Engineer: One loop arginine on the target forms salt bridges with two acidic binder residues at once. The target is a bacterial 4-oxalocrotonate tautomerase domain-containing protein, and the partner is a 93-residue minibinder.

Target sequence: MPILDIEVVTRPGERLADGLAPALADALGEAFGAAPGRLWVRLRELPAERYAENGAGDERFHPVFVTVGEGTPPEGEALASRVARIAECVARITGRPADTVHVVLEPALRGRIAFGGKLST

Starting binder: MESRAERRRRLERRAGEMLEELIRLIANGASEEELERLAEKYPEFAEGGVALAAYYLKRHKEDPEKYSLEYIAEQLVRFANNNLDYLEEYERQ

Co-folded model of the target and the binder:
């Protein structure tokens, strides 16, 4: 079951729409082929003053970070295709340029995540 | 060149039109293909705007005073306006 943590760097005064998290969950669920309730999204705002890049000190960029946890992620070309689809999907739903959407993949979570205190196997 | 006020008026008109079309599509069991064509017709809202509108229309059924059609249109205009501002800033790099 995929669990996605999506963090959007916001411009001053920007608030993400109330419907953005469910819209992301539905679109990403379709992209993953997940049954209803089988893909979870956590959506967080990161104010721009709490985001920085080393070197130039340029705070003009407002990227989106997506951390993806799956029990058994795909491998090889299927994984590369999955990453590209996630970035494209998140870009379309958030309205952010796709090359500002950055995807981080966690190691496989089977045996390493617990649901309601019960370890997955 | 379009002023910010002109852009907002255009987005307000377009949001209302898209909402009317989406309401009709949902009433007739909208297919994914129909929703994709709607997003293509309204590129300023794109897939994200259509998805947000559909979400808000579900909430409208549950709480029509809080999620009025006017409120939903305002959220769509804000979404599109913010996206256009980001794209303008991004392209200036």
């Amino acid at each position: 079951m995929p669990i996605l943590d999506i963090e959007v760097v916001t411009r001053p005064g920007e608030r993400l729409a109330d419907g953005l998290a469910p819209a992301l969950a539905d679109a990403l669920g379709e992209a993953f082929g997940a049954a209803p309730g089988r893909l979870w999204v956590r959506l967080r705002e990161l104010p721009a003053e709490r985001y920085a890049e080393n070197g130039a000190g340029d705070e003009r960029f407002h990227p989106v970070f997506v951390t993806v946890g799956e029990g058994t992620p795909p491998e090889g070309e299927a994984l590369a295709s999955r990453v590209a689809r996630i970035a494209e999907c998140v870009a379309r739903i958030t309205g952010r340029p796709a090359d500002t959407v950055h995807v981080v993949l966690e190691p496989a979570l089977r045996g390493r995540i617990a649901f309601g205190g019960k370890l997955s196997t | 060149m379009e002023s910010r006020a002109e852009r907002r008026r255009r987005l307000e008109r377009r949001a209302g039109e898209m909402l009317e079309e989406l309401i009709r599509l949902i009433a007739n069991g909208a297919s994914e293909e129909e929703l994709e064509r709607l997003a293509e017709k309204y590129p300023e809202f794109a897939e994200g705007g259509v998805a947000l509108a559909a979400y808000y229309l579900k909430r409208h059924k549950e709480d029509p005073e809080k999620y009025s059609l006017e409120y939903i249109a305002e959220q769509l205009v804000r979404f599109a306006n913010n996206n256009l501002d980001y794209l303008e800033e991004y392209e200036r790099q």

Analyst: That arginine is R11, paired with the binder's D85 and E89. Every structure and outcome here is predicted, with no experimental check.

Engineer: The first round is R78K + Y86G. Binder R78 grazes target R15, while Y86 rests against target R11, H62 and R96. Does this enhance or reduce affinity?

Analyst: It reduces predicted affinity, and no reliable pose emerges. Losing the tyrosine ring may be responsible, but the changes aren't separated.

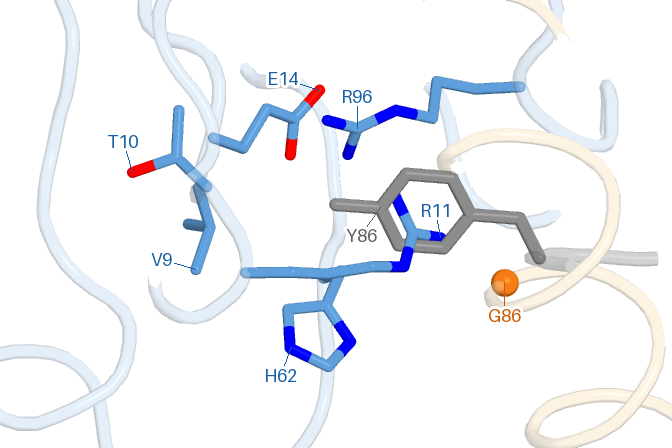
Y86G near target R11, H62 and R96, with the old side chain gray, the new one orange and target residues blue. These views use one predicted model apiece and draw its polar contacts as dashes; the discussion ignores those that don't recur across predictions.

Engineer: Binder Q75 has no steady contact. Does Q75->E make a weaker binder?

Analyst: Much stronger, by prediction, so it becomes the incumbent. E75 forms a salt bridge with target R15, probably anchoring helix 4 to that loop.

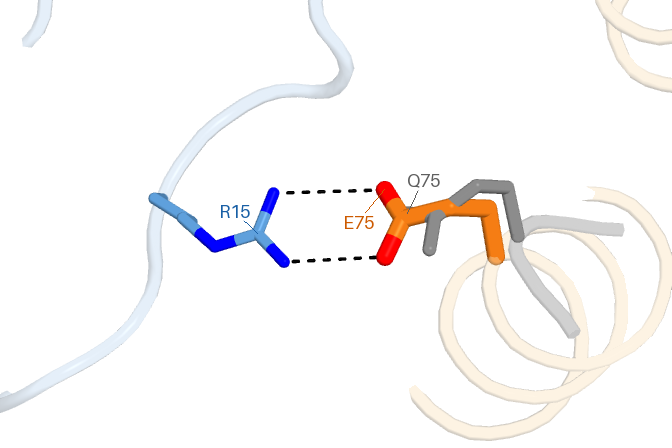
Q75E beside target R15.

Engineer: Y67N + E75R replaces a light touch on target D18 and that bridge. Tighter or looser than the incumbent?

Analyst: Far looser in the prediction, with no dependable pose. An arginine facing target R15 may be repelled, though Y67->N could contribute.

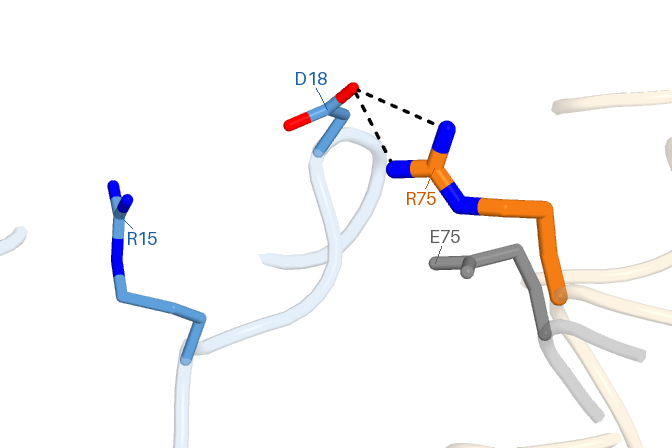
E75R with target R15 and D18.

Engineer: Binder E89 bridges to target R11 and hydrogen-bonds to H62. Does E89->W impair binding?

Analyst: Yes, predicted binding suffers badly. Tryptophan lies against target R60, F61 and H62, but that surface apparently can't replace the charge pair.

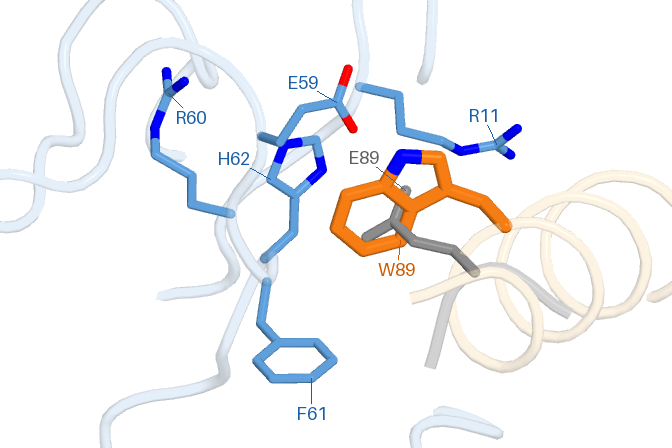
E89W among target R11, R60, F61 and H62.

Engineer: Binder A46 brushes target R92, and L52 covers target A17, G19 and L20. How do you classify A46G + L52K?

Analyst: As strongly affinity-reducing in the model, which finds no convincing pose. Lysine may suit that nonpolar patch poorly, but this pair can't establish it.

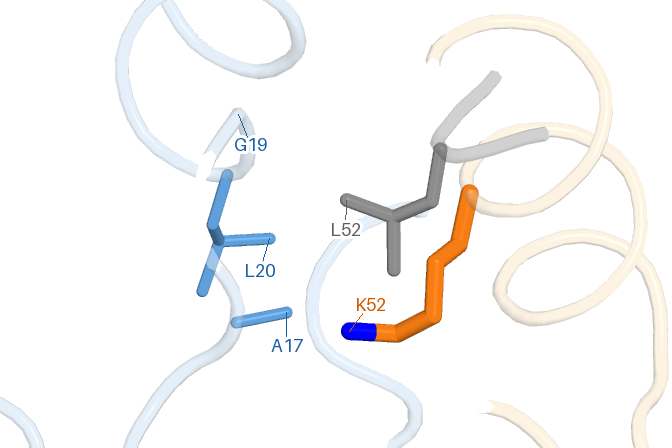
L52K by target A17, G19 and L20.

Engineer: Binder F79 sits against target T94. Is binding weaker with F79->H?

Analyst: No, it's predicted to be stronger, and this is the new incumbent. Histidine only skims target L20, I93 and T94, while binder Y56 gains a hydrogen bond to target G19's backbone. The smaller, polar ring may let its neighbors resettle.

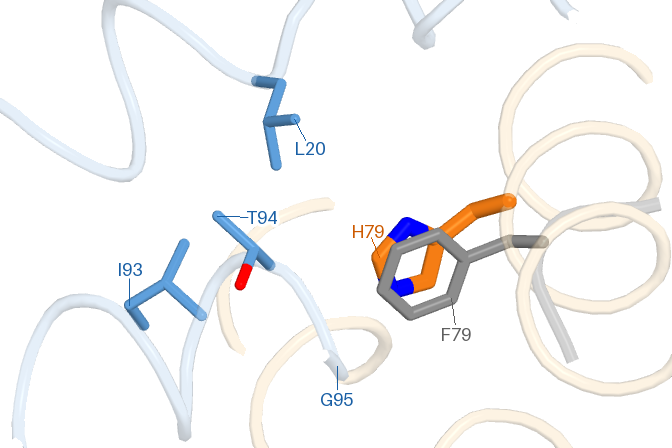
F79H near target L20, I93 and T94.

Engineer: On this incumbent, binder E89 still pairs with target R11. Is E89->W tighter or looser here?

Analyst: Much looser, as modelled. The ring again meets target R60, F61 and H62, reinforcing the inference that the salt bridge is worth more.

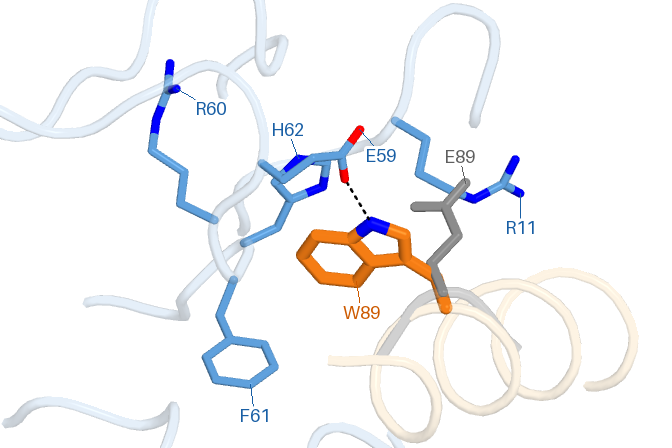
E89W with target R11, R60, F61 and H62.

Engineer: Binder E47 forms a salt bridge with target R92, and G48 bonds to it backbone to backbone. Does E47Q + G48F impair binding?

Analyst: Yes, severely, the prediction says. Q47 hydrogen-bonds to R92, and F48 lies on target I93 and G95. Either the lost charge or the added bulk could be responsible.

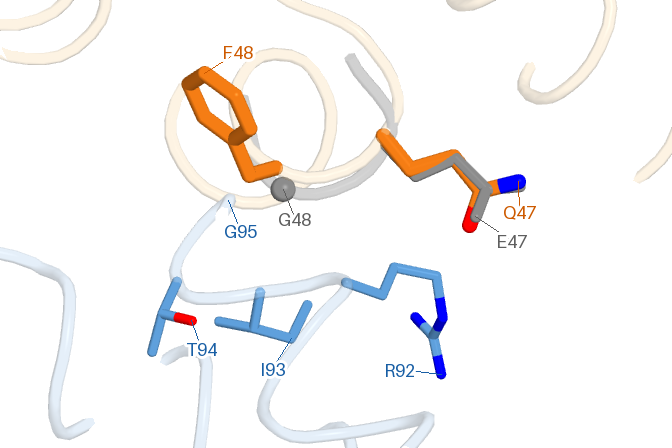
G48F and E47Q along target R92, I93 and G95.

Engineer: Binder Y86 now contacts target H62, R96 and P97, hydrogen-bonding to H62's backbone. How would you class Y86->L?

Analyst: Sharply affinity-reducing, by computation. Leucine touches target R11, H62 and R96 but lacks the hydrogen bond, suggesting nonpolar bulk alone isn't enough.

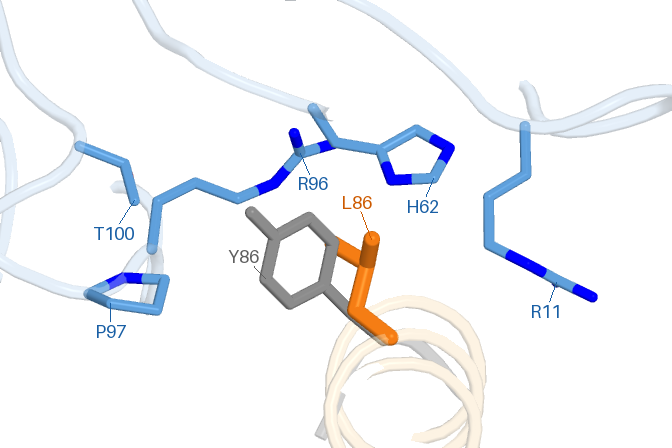
Y86L among target R11, H62, R96 and P97.

Engineer: Binder Y90 leans on target F61 and P97 and hydrogen-bonds to D99. Does Y90->F weaken binding?

Analyst: Yes, it's expected to be weaker. Phenylalanine keeps no steady contact, so the hydroxyl probably holds the ring in place.

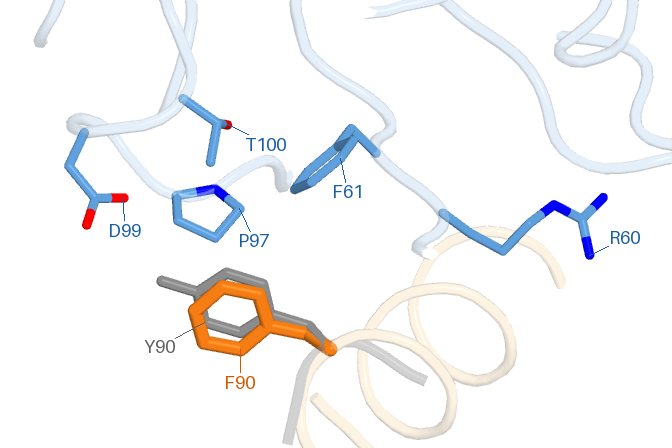
Y90F near target F61, P97 and D99.

Engineer: Binder H79 lightly touches target L20, I93 and T94. Is H79->L tighter or looser?

Analyst: Predicted to be far looser. Leucine contacts target A17, while binder Y56 and E75 lose hydrogen bonds to that loop's backbone. Histidine outdoes both hydrophobic alternatives, perhaps through its polarity.

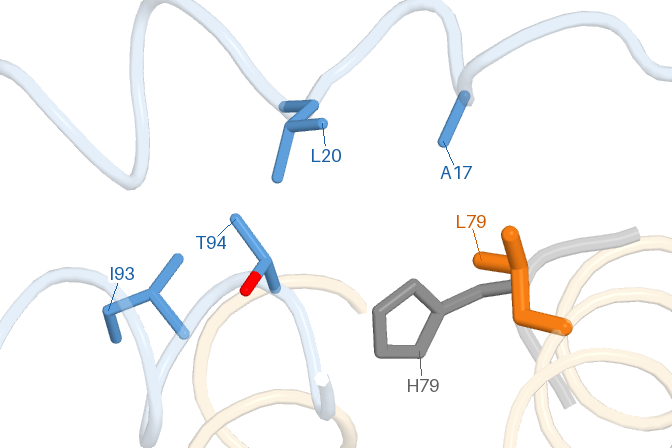
H79L with target A17, L20, I93 and T94.

Engineer: Binder A46 now has no steady contact, and Y56 touches target G19 and bonds to its backbone. Does A46G + Y56L impair binding?

Analyst: No, predicted binding improves, and both changes enter the incumbent. L56 settles against target D18, as does binder Y71, and binder A51 reaches target A23. G46 makes no steady contact. Better seating is plausible, but neither change can be credited alone.

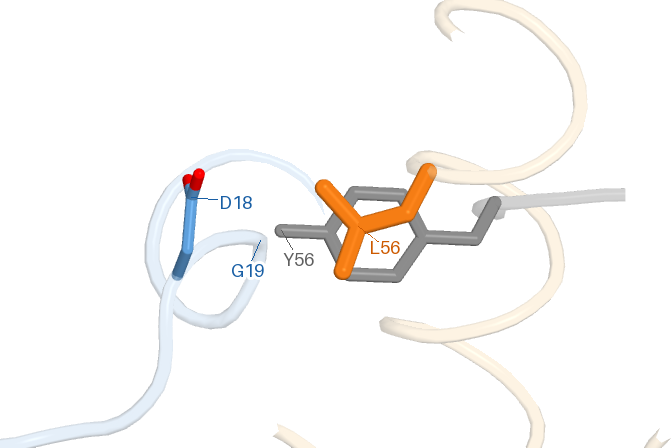
Y56L beside target D18 and G19.

Engineer: Binder L52 now rests on target G19. How do you classify L52->K by itself?

Analyst: Heavily affinity-reducing in the prediction, with no trustworthy pose. Lysine alone is enough here, probably because covering the glycine would bury a charge.

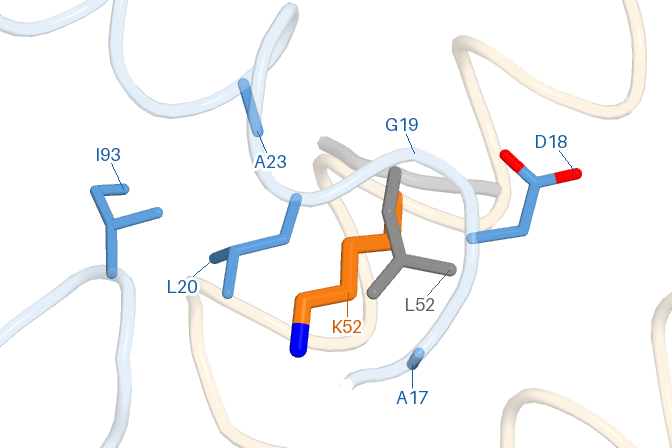
L52K facing target A17, G19 and L20.

Engineer: Binder N82 contacts target E14 and hydrogen-bonds to R15's backbone. Is N82->E a weaker binder?

Analyst: Yes, weaker as computed. Both contacts survive, so they don't explain it, though placing an acid beside target E14 may be costly.

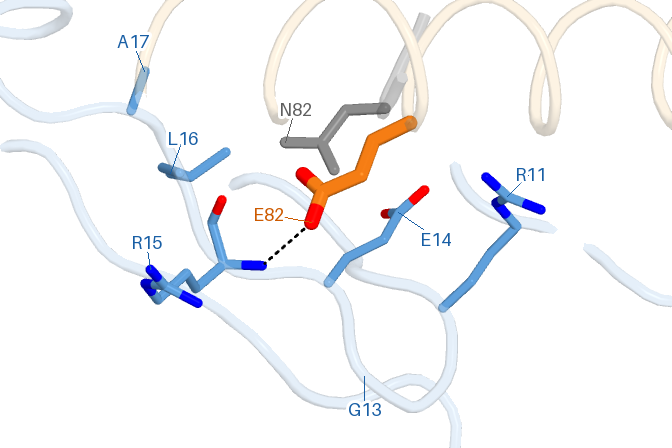
N82E next to target E14 and R15.

Engineer: Binder R78 lies against target R15, like charge against like. Is R78->D tighter or looser?

Analyst: Looser, the model says. Despite its complementary charge, aspartate makes no steady contact. Arginine's reach and packing seem to matter more.

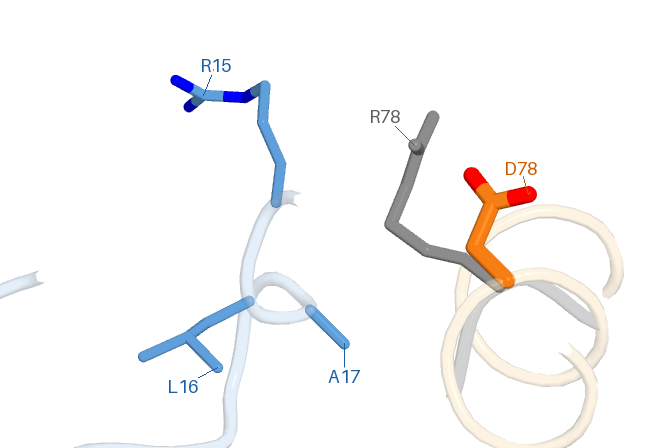
R78D near target R15, L16 and A17.

Engineer: Binder E75 pairs with target R15, touches D18 and bonds to its backbone. Does E75->K impair binding?

Analyst: Yes, predicted binding falls steeply. Lysine forms a salt bridge with target D18 instead, apparently a poor substitute for the R15 pair and backbone bond.

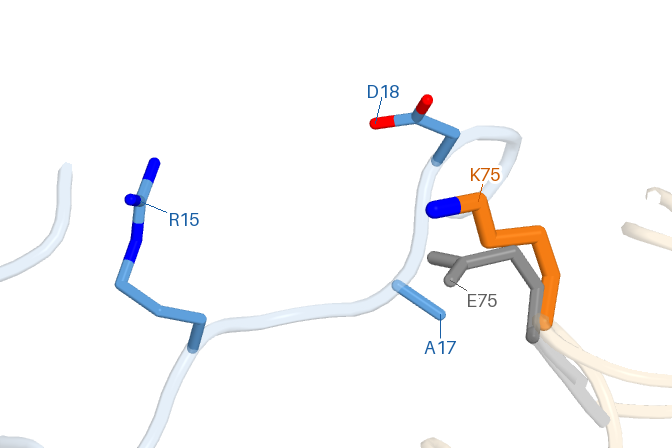
E75K with target R15, A17 and D18.

Engineer: Binder Y71 touches and hydrogen-bonds to target D18, and R78 still rests on R15. Where do you place Y71R + R78A?

Analyst: As greatly affinity-reducing, by prediction. R71 bridges to D18, while A78 has no steady contact. Lost packing at either position could explain it.

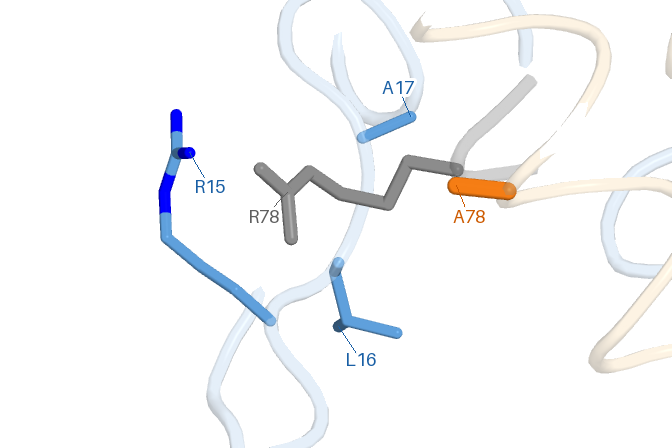
R78A by target R15, L16 and A17.

Engineer: Binder L56 sits against target D18. Does L56->I make a weaker binder?

Analyst: It's predicted to be about equivalent, so the incumbent stays. Isoleucine also contacts D18, suggesting either branched shape fits.

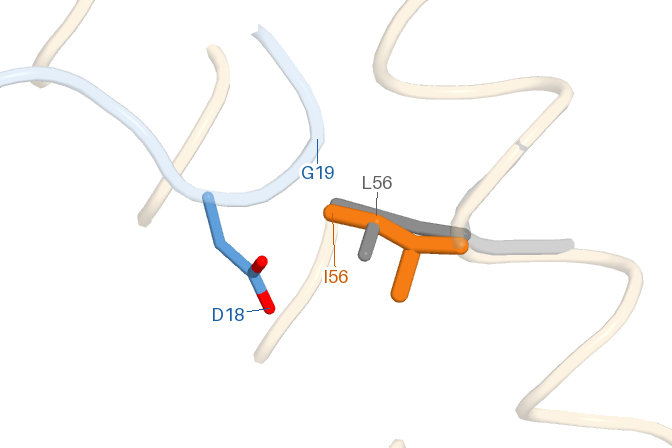
L56I beside target D18 and G19.

Engineer: Which design is best overall?

Analyst: The one carrying A46G + Y56L + Q75E + F79H. It has a confidently modelled interface and is predicted to bind far better than the start.

Its sequence: MESRAERRRRLERRAGEMLEELIRLIANGASEEELERLAEKYPEFGEGGVALAAYLLKRHKEDPEKYSLEYIAEELVRHANNNLDYLEEYERQ

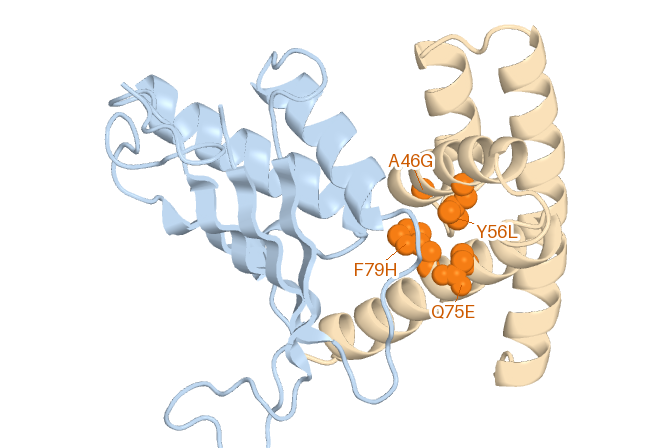
The final complex, with the target pale blue, the binder pale orange and side chains that differ from the start as orange spheres.

Engineer: What does this target want from a binder?

Analyst: The predictions favor acids facing its arginines: binder E75 at R15, and E89 alongside D85 at R11. Binder E47 also pairs with target R92, though its contribution is never isolated from G48's. They favor tyrosines at binder positions 86 and 90, which combine packing with hydrogen bonds to the target's H62 backbone and D99.

Along the target's E14 to G19 loop, they favor leucine at binder position 52, leucine or isoleucine at 56, arginine at 78 and neutral asparagine at 82. At 79, histidine is preferred to phenylalanine or leucine.

They disfavor a positive charge at 52 or 75, an acid at 78 or 82, tryptophan at 89, and giving up either tyrosine's hydrogen bond. Opposite charges alone are no guarantee, since both new salt bridges to target D18 come in designs predicted to bind much less well.